The target was a bacterial antitoxin: MDSYKKIIKIDSSKRFGKPCIRDTRISVYDVLAWLAKDMSKEKIIEDFPELTEEDIKACLSFAADREHNIRVA

The starting antibody Fv, with VH and VL each numbered sequentially: VH: QVQLVQSGAEVQKPGASVKVSCKASGYTFTKSYVNWVRQATGQGLEWMGWMHPKRGMIGYAQKFQGRVTLTRNTSISTAYMELTSLRSEDTAVYYCATEFPVKGVDRRAFDYWGQGTLVTVSS VL: DIQLTQSPSSLSASVGDSVTITCRASQGIDSNLAWYQQRPGKVPEVLIYAASTLQSGVPSRFSGSGSGTDFTLTISSLQPEDVATYYCQKTGGYVFTFGQGTRLEIK

Predicted structure:
Amino acid sequence: MDSYKKIIKIDSSKRFGKPCIRDTRISVYDVLAWLAKDMSKEKIIEDFPELTEEDIKACLSFAADREHNIRVA
Amino acid sequence: QVQLVQSGAEVQKPGASVKVSCKASGYTFTKSYVNWVRQATGQGLEWMGWMHPKRGMIGYAQKFQGRVTLTRNTSISTAYMELTSLRSEDTAVYYCATEFPVKGVDRRAFDYWGQGTLVTVSS
Amino acid sequence: DIQLTQSPSSLSASVGDSVTITCRASQGIDSNLAWYQQRPGKVPEVLIYAASTLQSGVPSRFSGSGSGTDFTLTISSLQPEDVATYYCQKTGGYVFTFGQGTRLEIK
Repeated sequence: MDSYKKIIKIDSSKRFGKPCIRDTRISVYDVLAWLAKDMSKEKIIEDFPELTEEDIKACLSFAADREHNIRVA
Repeated sequence: QVQLVQSGAEVQKPGASVKVSCKASGYTFTKSYVNWVRQATGQGLEWMGWMHPKRGMIGYAQKFQGRVTLTRNTSISTAYMELTSLRSEDTAVYYCATEFPVKGVDRRAFDYWGQGTLVTVSS
Repeated sequence: DIQLTQSPSSLSASVGDSVTITCRASQGIDSNLAWYQQRPGKVPEVLIYAASTLQSGVPSRFSGSGSGTDFTLTISSLQPEDVATYYCQKTGGYVFTFGQGTRLEIK
């Protein structure tokens, strides 16, 4: 599902071309790292109120889509 | 009420370093960004960088990369800006300002500013 | 970094005039632009954010417009207390650059 494409932006002029959430300065990789450290979605949003649950889902969808496409022969 | 109180004026020699503090009150320190802005006498505003206190995330203006360090101590709700290798052109008033993130693409400006800290660099 | 260029650098106008200040971004920034007023000897204060949204408590004679690369601050019916330097600022993303400022005087 490509619904993350409205949310995740890649701009070579910010965060060194990292995929970022809308006009925030938070990258997909920041969110994934926080989730990997067992932060809940609720805790992430409490700490970074510019994010929504939809934003966090978009980060996961982006990662899943890239993982699926990386398996190119 | 949101309040940002900065440390007092500093006089430094060229080559030295300065560290300005910015103590926040009236809001949850770890839920907003702190920005640093300077203004030389009779000159415009110059953005230096931002810092998010919760995880210490930082971003610097390219001009200051390598000379500025933004830090915080969350237990006392205080942000710090350190500028090294000072030159006479670093003489300016240094401001901290808070920015409250909001949902969506509609970003707020720097709503609350500290009173400013004059840093004078002279030989 | 994105650069913001304000025009004019300074202007003189009479009480009651309508004045216009422009801000041009070096690349598109959508509506991520704020306007600040800095009166002599004071800290900057936000007038407008998101290009056109008036900050609470700011007189309605101030208005902002534009998107993309070209933005305008308009002060209608200029008052004596509007003597200040005005700055635009990019507010979205990673870099929060200010324009060089526009100094407004009453002639």

All structures and binding changes here were computed, not measured, and reflect how a structure prediction model rated each variant's interface.

## Round 1

VH K54R + R55Y, in CDR-H2, was predicted to boost binding and became the reference. VH Arg54 kept the lysine's salt bridge to target Asp47, still close to the like charge of target Lys43. VH Tyr55 traded packing on target Phe48 for Trp34 and Met39, plausible partners for an aromatic ring. VH Lys31 also gained a salt bridge to target Glu46, so the gain had several possible sources.

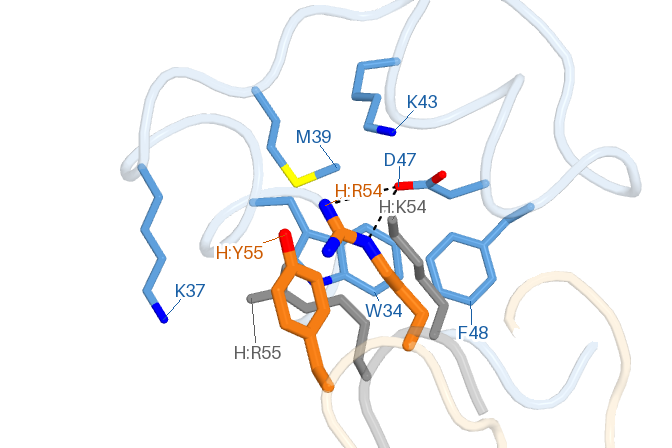
VH K54R + R55Y near target Trp34, Met39, Lys43, Asp47 and Phe48, with old side chains gray, new ones orange and target residues blue. In every panel, a dashed line is a polar contact in that particular model; the text follows the consensus of the predictions, so the two can differ.

## Round 2

VH H52T + P101W was expected to hurt, and the reference stood. VH His52 had rested on target Phe48, whereas the shorter threonine made no steady contact. In CDR-H3, VH Pro101 had packed against target Pro49 and Glu50, and tryptophan kept only Glu50. The whole pose shifted, perhaps from losing one support while adding bulk at another.

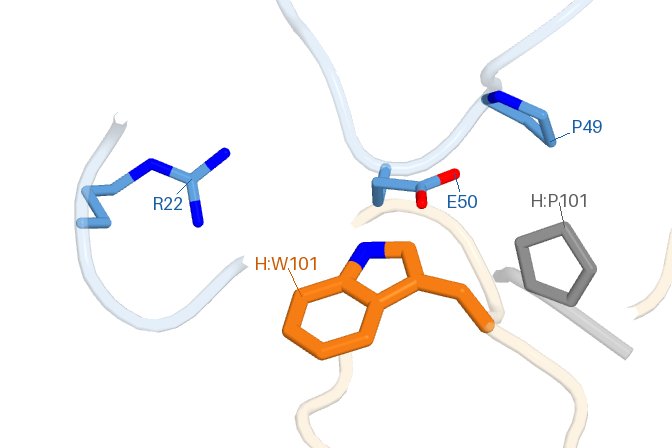
VH P101W beside target Arg22, Pro49 and Glu50.

## Round 3

Predicted binding was essentially unchanged by VH D106Y + VL Y94F, which was not kept. VH Tyr106 spread across target Arg22, Asp23 and Thr24, where aspartate had packed only on Thr24. In CDR-L3, the ring at VL 94 moved from target Arg15 to Cys20 and Arg25. Salt bridges formed and broke elsewhere, and the broader contact brought no net advantage.

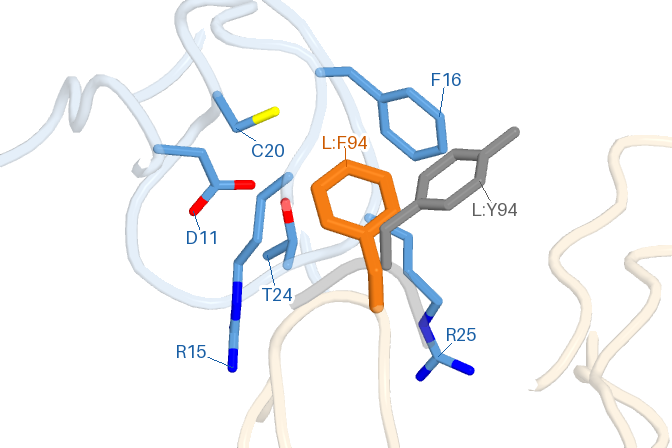
VL Y94F among target Arg15, Cys20 and Arg25.

## Round 4

VH P101I + G104T was expected neither to help nor to hurt, so the reference stayed. VH Ile101 packed on target Glu50 but not Pro49, and VH Thr104 lost the glycine's backbone hydrogen bond to Pro49. VH Lys103 settled against that proline instead, possibly compensating, while VL Asn32 let go of target Asp23.

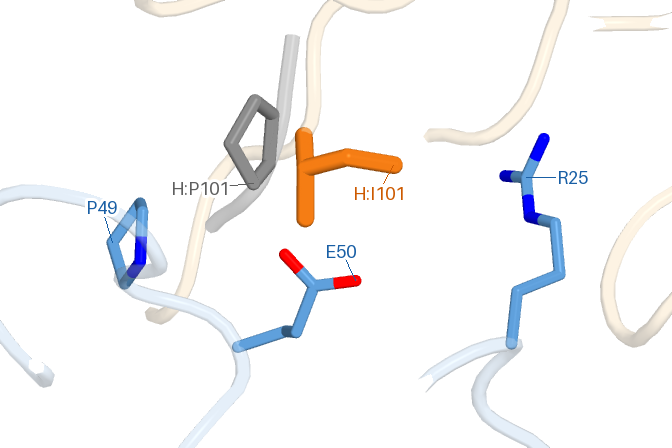
VH P101I with target Arg25, Pro49 and Glu50.

## Round 5

With VH R54K + D106S, the model predicted a boost in binding, and this became the reference. The restored VH Lys54 bridged to target Asp47 just as arginine had. VH Ser106 only grazed target Asp23, giving up the aspartate's packing on Thr24, and VH Tyr55 moved from target Trp34 and Met39 toward Asp47. Removing a negative charge near Asp23 may have helped, but tyrosine had removed it too without a net gain, so the cause remained unclear.

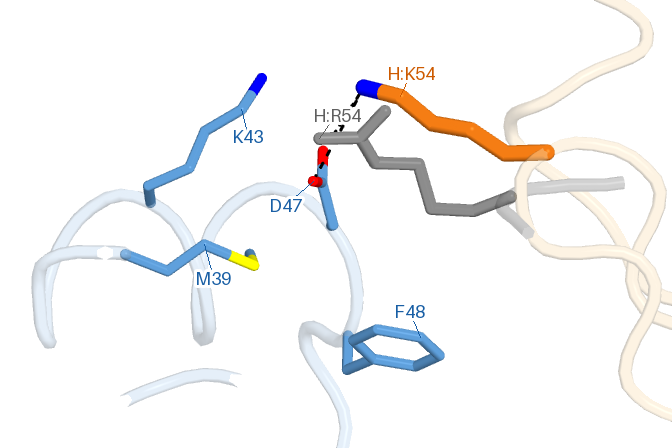
VH R54K near target Lys43, Asp47 and Phe48.

## Round 6

VH Y33L + VL G92P was predicted to diminish binding sharply and was dropped. In CDR-H1, VH Tyr33 had done two jobs, packing on target Arg25 and hydrogen-bonding to Glu50. Leucine, with neither ring nor hydroxyl, scarcely reached Arg25, and the salt bridge from VH Lys54 to target Asp47 also went. VL 92 remained marginal, making the tyrosine the likelier loss, although proline could have strained CDR-L3.

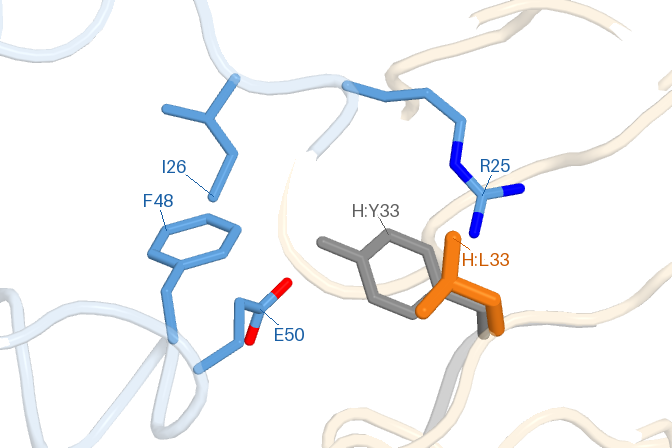
VH Y33L beside target Arg25, Phe48 and Glu50.

## Round 7

The CDR-L3 pair VL G92L + G93N was expected to hurt and was set aside. VL Leu92 found no steady partner. VL Asn93 hydrogen-bonded to target Asp11 and Ser13 and packed on Lys14, but gave up the glycine's backbone hydrogen bond to Asp23. VL Asn32 lost Asp23 as well, suggesting that the new bonds were poor compensation for releasing that aspartate.

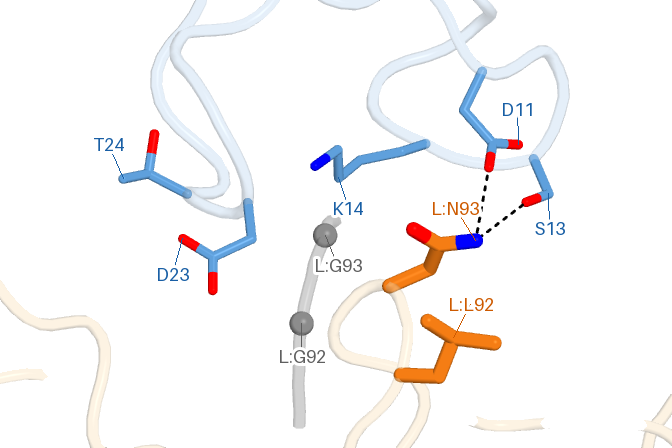
VL G92L + G93N near target Asp11, Ser13, Lys14 and Asp23.

## Round 8

For VH K103F + VL V95N, the prediction was diminished binding, leaving the reference in place. VH Phe103 packed on target Ile45, where lysine had only brushed Pro49, and VL 95 stayed at the fringe of target Ser13. The contacts did not explain the decline.

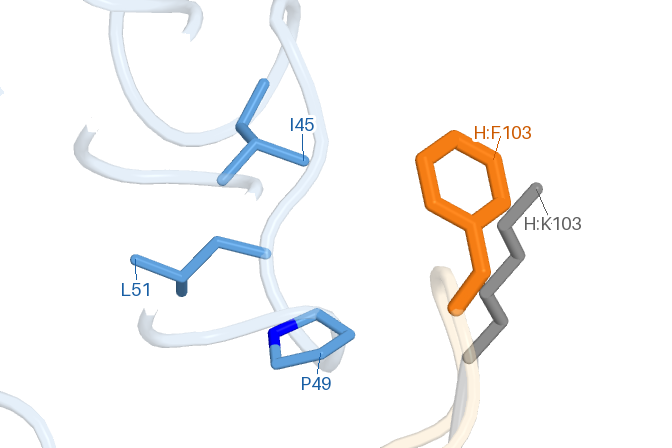
VH K103F with target Ile45, Pro49 and Leu51.

## Round 9

VH M57N + P101Y was predicted to diminish binding and was not adopted. VH Met57 had lain against target Trp34 and Phe48, an aromatic surface well suited to its flexible, nonpolar side chain. The shorter, polar asparagine largely withdrew from it. VH Tyr101 added a hydrogen bond to target Arg25 but lost Pro49, so either mutation could have contributed.

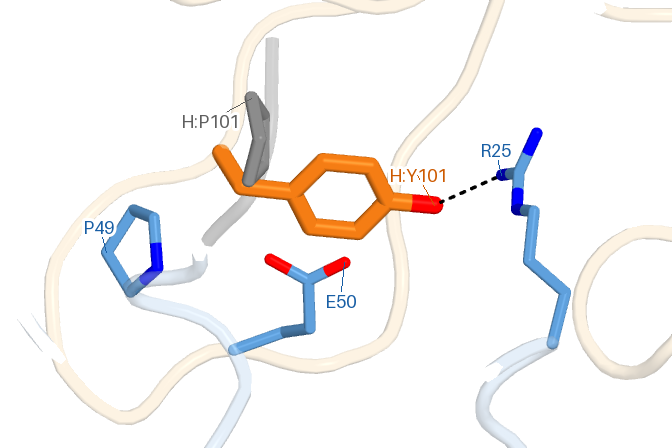
VH P101Y beside target Arg25, Pro49 and Glu50.

## Round 10

Within CDR-H3, VH P101Y + V105P was expected to hurt, and the reference held. This time VH Tyr101 preserved packing on both target Pro49 and Glu50, and VH Pro105 lost only a glancing contact with Glu50. Such small changes explained little, though all three variants with an aromatic residue at VH 101 had now fared worse, each alongside another mutation.

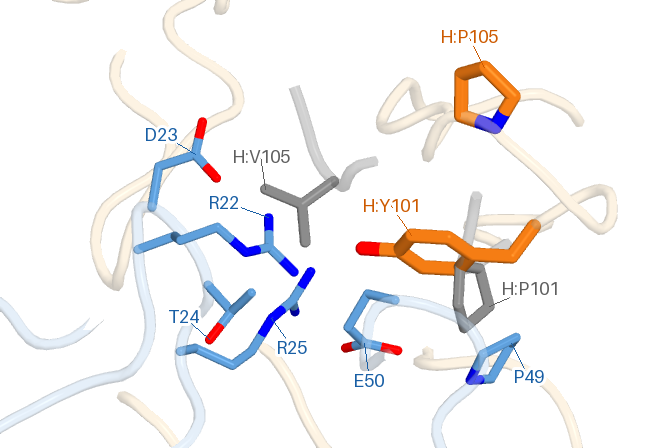
VH P101Y + V105P near target Arg25, Pro49 and Glu50.

## Round 11

The model predicted that VH V102N + R108Q would diminish binding, so it was discarded. VH Gln108 removed a positive charge close to target Arg25, ordinarily a relief, while VH Asn102 stayed peripheral to target Pro49 and Glu50. Any cost may have been indirect, since VH Lys54 lost its salt bridge to target Asp47 and VH Tyr55 its packing there.

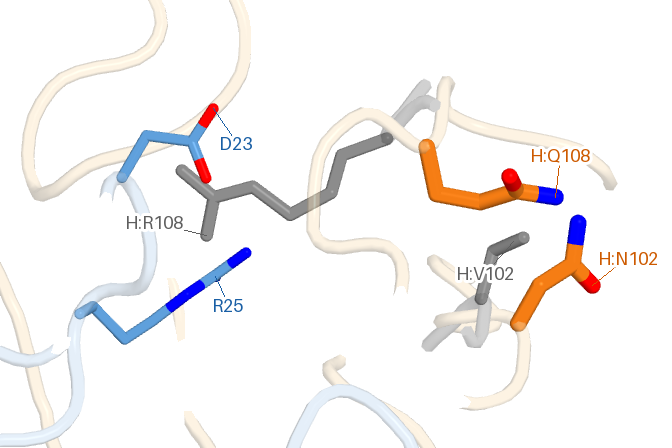
VH V102N + R108Q with target Asp23 and Arg25.

## Round 12

Together, VH Y33K + VL N32S + Y94Q + F96D were expected to hurt, and none was kept. VH Lys33 formed a salt bridge with target Glu50 and VL Asp96 another with target Arg25, but each replaced a ring that had packed on Arg25. VL Ser32 retained a hydrogen bond to target Asp23 without the packing, and VL Gln94 shifted from target Asp11 and Lys14 to Cys20, Thr24 and Arg25. Charge pairing seemed a poor substitute for aromatic packing around the arginine, though four mutations blurred the cause.

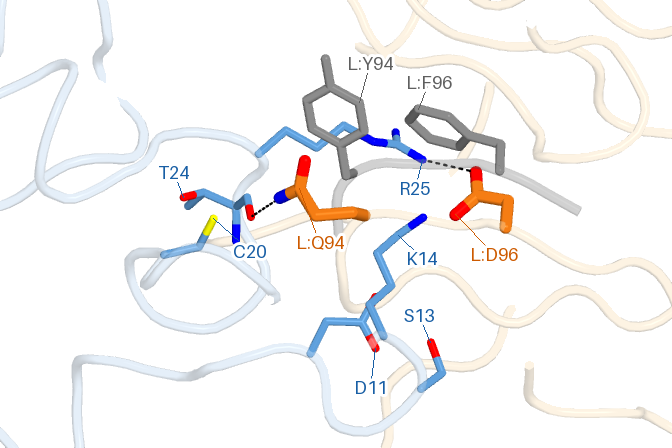
VL Y94Q + F96D near target Cys20, Thr24 and Arg25.

## Round 13

VH Y55R + VL N32S was expected to hurt badly and did not displace the reference. VH Tyr55 had hydrogen-bonded to target Asp47 and packed on Asp47 and Phe48, whereas arginine here merely skimmed Trp34 and Met39. In CDR-L1, VL Ser32 lost the asparagine's hold on target Asp23 entirely. Loosening two separate patches at once might account for the size of the drop.

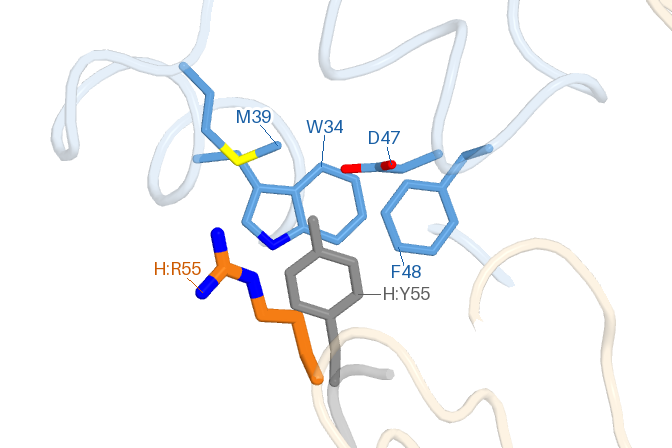
VH Y55R among target Trp34, Met39, Asp47 and Phe48.

## Round 14

Predicted binding was greatly diminished by VH W50L + S106K, and the pair was rejected. The model could not place this variant reliably, so only the old contacts offered clues. VH Trp50 had packed on target Arg25, offering a broad aromatic face that leucine lacks. A lysine at VH 106 might also have brought positive charge too near target Arg22.

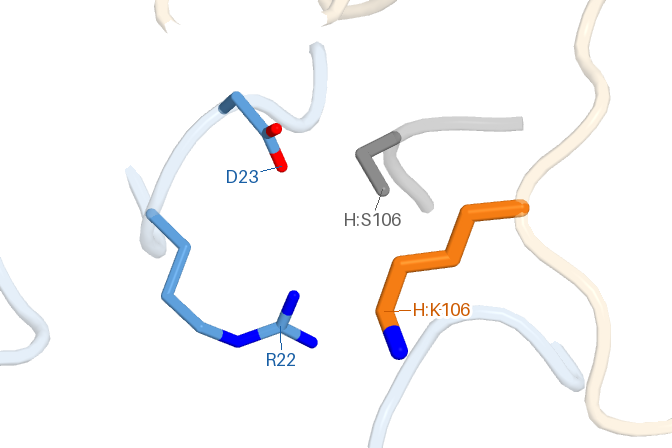
VH S106K, laid onto the reference pose, beside target Arg22 and Asp23.

## Round 15

VH P53I + Y55R + P101I + VL G93R was predicted to boost binding, and all four mutations entered the reference. VL Gly93 had offered a backbone hydrogen bond to target Asp23. Arginine there bridged to both Asp11 and Asp23, hydrogen-bonded to the Arg22 backbone and packed on Lys9, Cys20 and Asp23, its long, positive side chain suiting the two acids.

VH Arg55 now formed a salt bridge with target Asp47 and packed on Met39, Asp47 and Phe48, so the poor contact in round 13 was not inevitable for arginine. VH Ile101 matched the proline's packing, VH Ile53 made no steady contact, and VH Gly104 and Ser106 gained hydrogen bonds to target Arg22. VL Arg93 was the most conspicuous addition, but no variant isolated it.

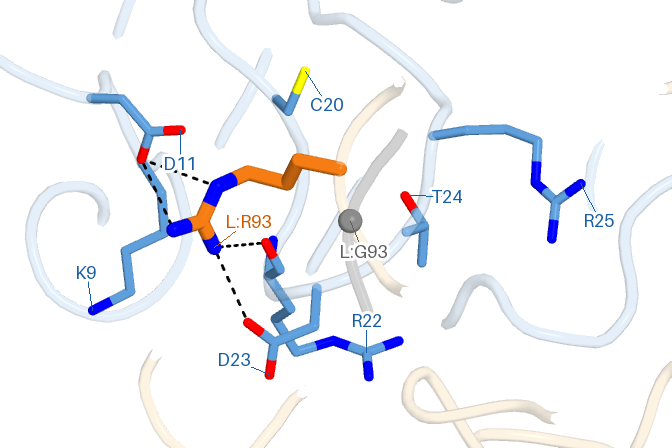
VL G93R among target Lys9, Asp11, Cys20, Arg22 and Asp23.

## Round 16

VH R55K + R107D made little difference to predicted binding and was not carried forward. VH Lys55 kept the salt bridge to target Asp47 and the packing on Phe48, losing Met39. VH Asp107 turned a salt bridge with target Asp23 into a like-charge encounter, and VL Arg93 lost its bridge to target Asp11. A new backbone hydrogen bond between VH Ser106 and target Thr24 may have offset these losses, or those bridges mattered little.

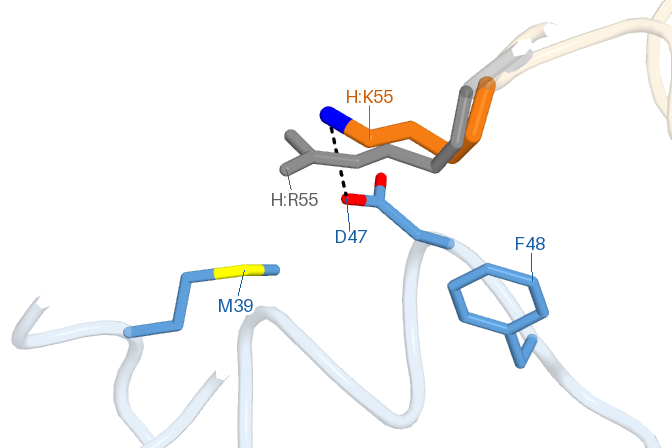
VH R55K with target Met39, Asp47 and Phe48.

## Round 17

No appreciable help or harm was expected from VH V105E + S106A, and the reference remained. VH Glu105 sat at the edge of target Glu50, much as valine had. VH Ala106 gave up the serine's hydrogen bond to target Arg22 and packed on Asp23 and Thr24, suggesting that the hydroxyl was dispensable.

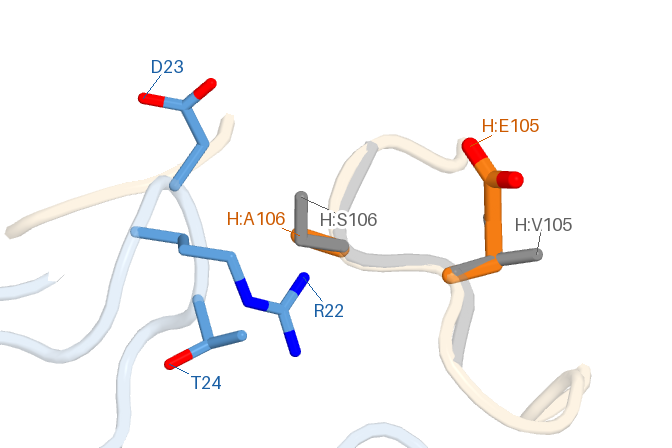
VH V105E + S106A near target Arg22, Asp23 and Thr24.

## Round 18

VH N35M + M57L + S106R + VL F96Y was predicted to diminish binding severely, and it was dropped. No trustworthy pose emerged. In the reference, VL Phe96 packed on target Arg25 and VH Asn35 lay just at its edge, so enlarging both might have crowded it. VH Leu57 altered the side chain resting on target Trp34 and Phe48, and VH Arg106 put a positive residue where serine had bonded to target Arg22. The damage could not be assigned to any one mutation.

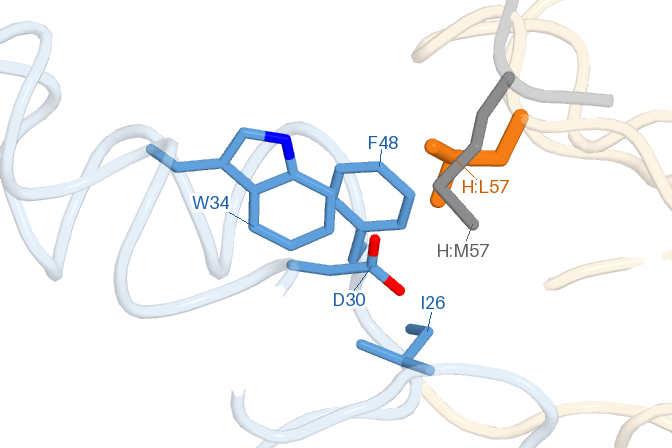
VH M57L, laid onto the reference pose, near target Asp30, Trp34 and Phe48.

## What the predictions favored

The best design overall came from round 15, with a confidently modelled interface and far better predicted binding than the start. It carried VH P53I + P101I + D106S + VL G93R, with VH 54 and 55 back at their original residues.

Its sequence was: VH: QVQLVQSGAEVQKPGASVKVSCKASGYTFTKSYVNWVRQATGQGLEWMGWMHIKRGMIGYAQKFQGRVTLTRNTSISTAYMELTSLRSEDTAVYYCATEFIVKGVSRRAFDYWGQGTLVTVSS VL: DIQLTQSPSSLSASVGDSVTITCRASQGIDSNLAWYQQRPGKVPEVLIYAASTLQSGVPSRFSGSGSGTDFTLTISSLQPEDVATYYCQKTGRYVFTFGQGTRLEIK

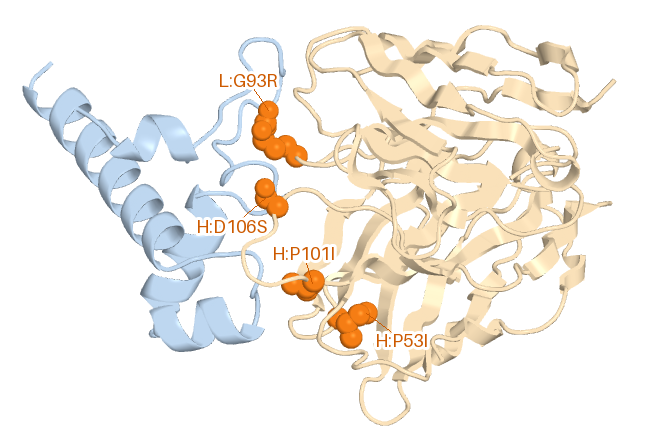
The final complex, with the target pale blue, the binder pale orange and side chains differing from the start as orange spheres.

Mutations always came in groups, so the preferences at single positions were inferences. The predictions favored surrounding target Arg25 with the rings of VH Tyr33, VH Trp50 and VL Phe96, with VH Glu99 supplying the countercharge and the Tyr33 hydroxyl reaching target Glu50. Every variant that altered one of those rings fared worse.

Around target Trp34 and Phe48, they favored the packing of VH His52 and Met57. Target Asp47 was served by a positive residue at VH 54 and by arginine, lysine or tyrosine at VH 55. On the other side, the preferred design held target Asp23 with a hydrogen bond from VL Asn32 and a long, positive side chain at VL 93 that also reached target Asp11.

In CDR-H3, proline or isoleucine suited VH 101 against target Pro49 and Glu50, and serine or alanine sufficed at VH 106. The predictions argued against aromatics at VH 101, lysine or arginine at VH 106, short polar replacements at VH 52 and 57, and trading the aromatic packing on target Arg25 for extra salt bridges.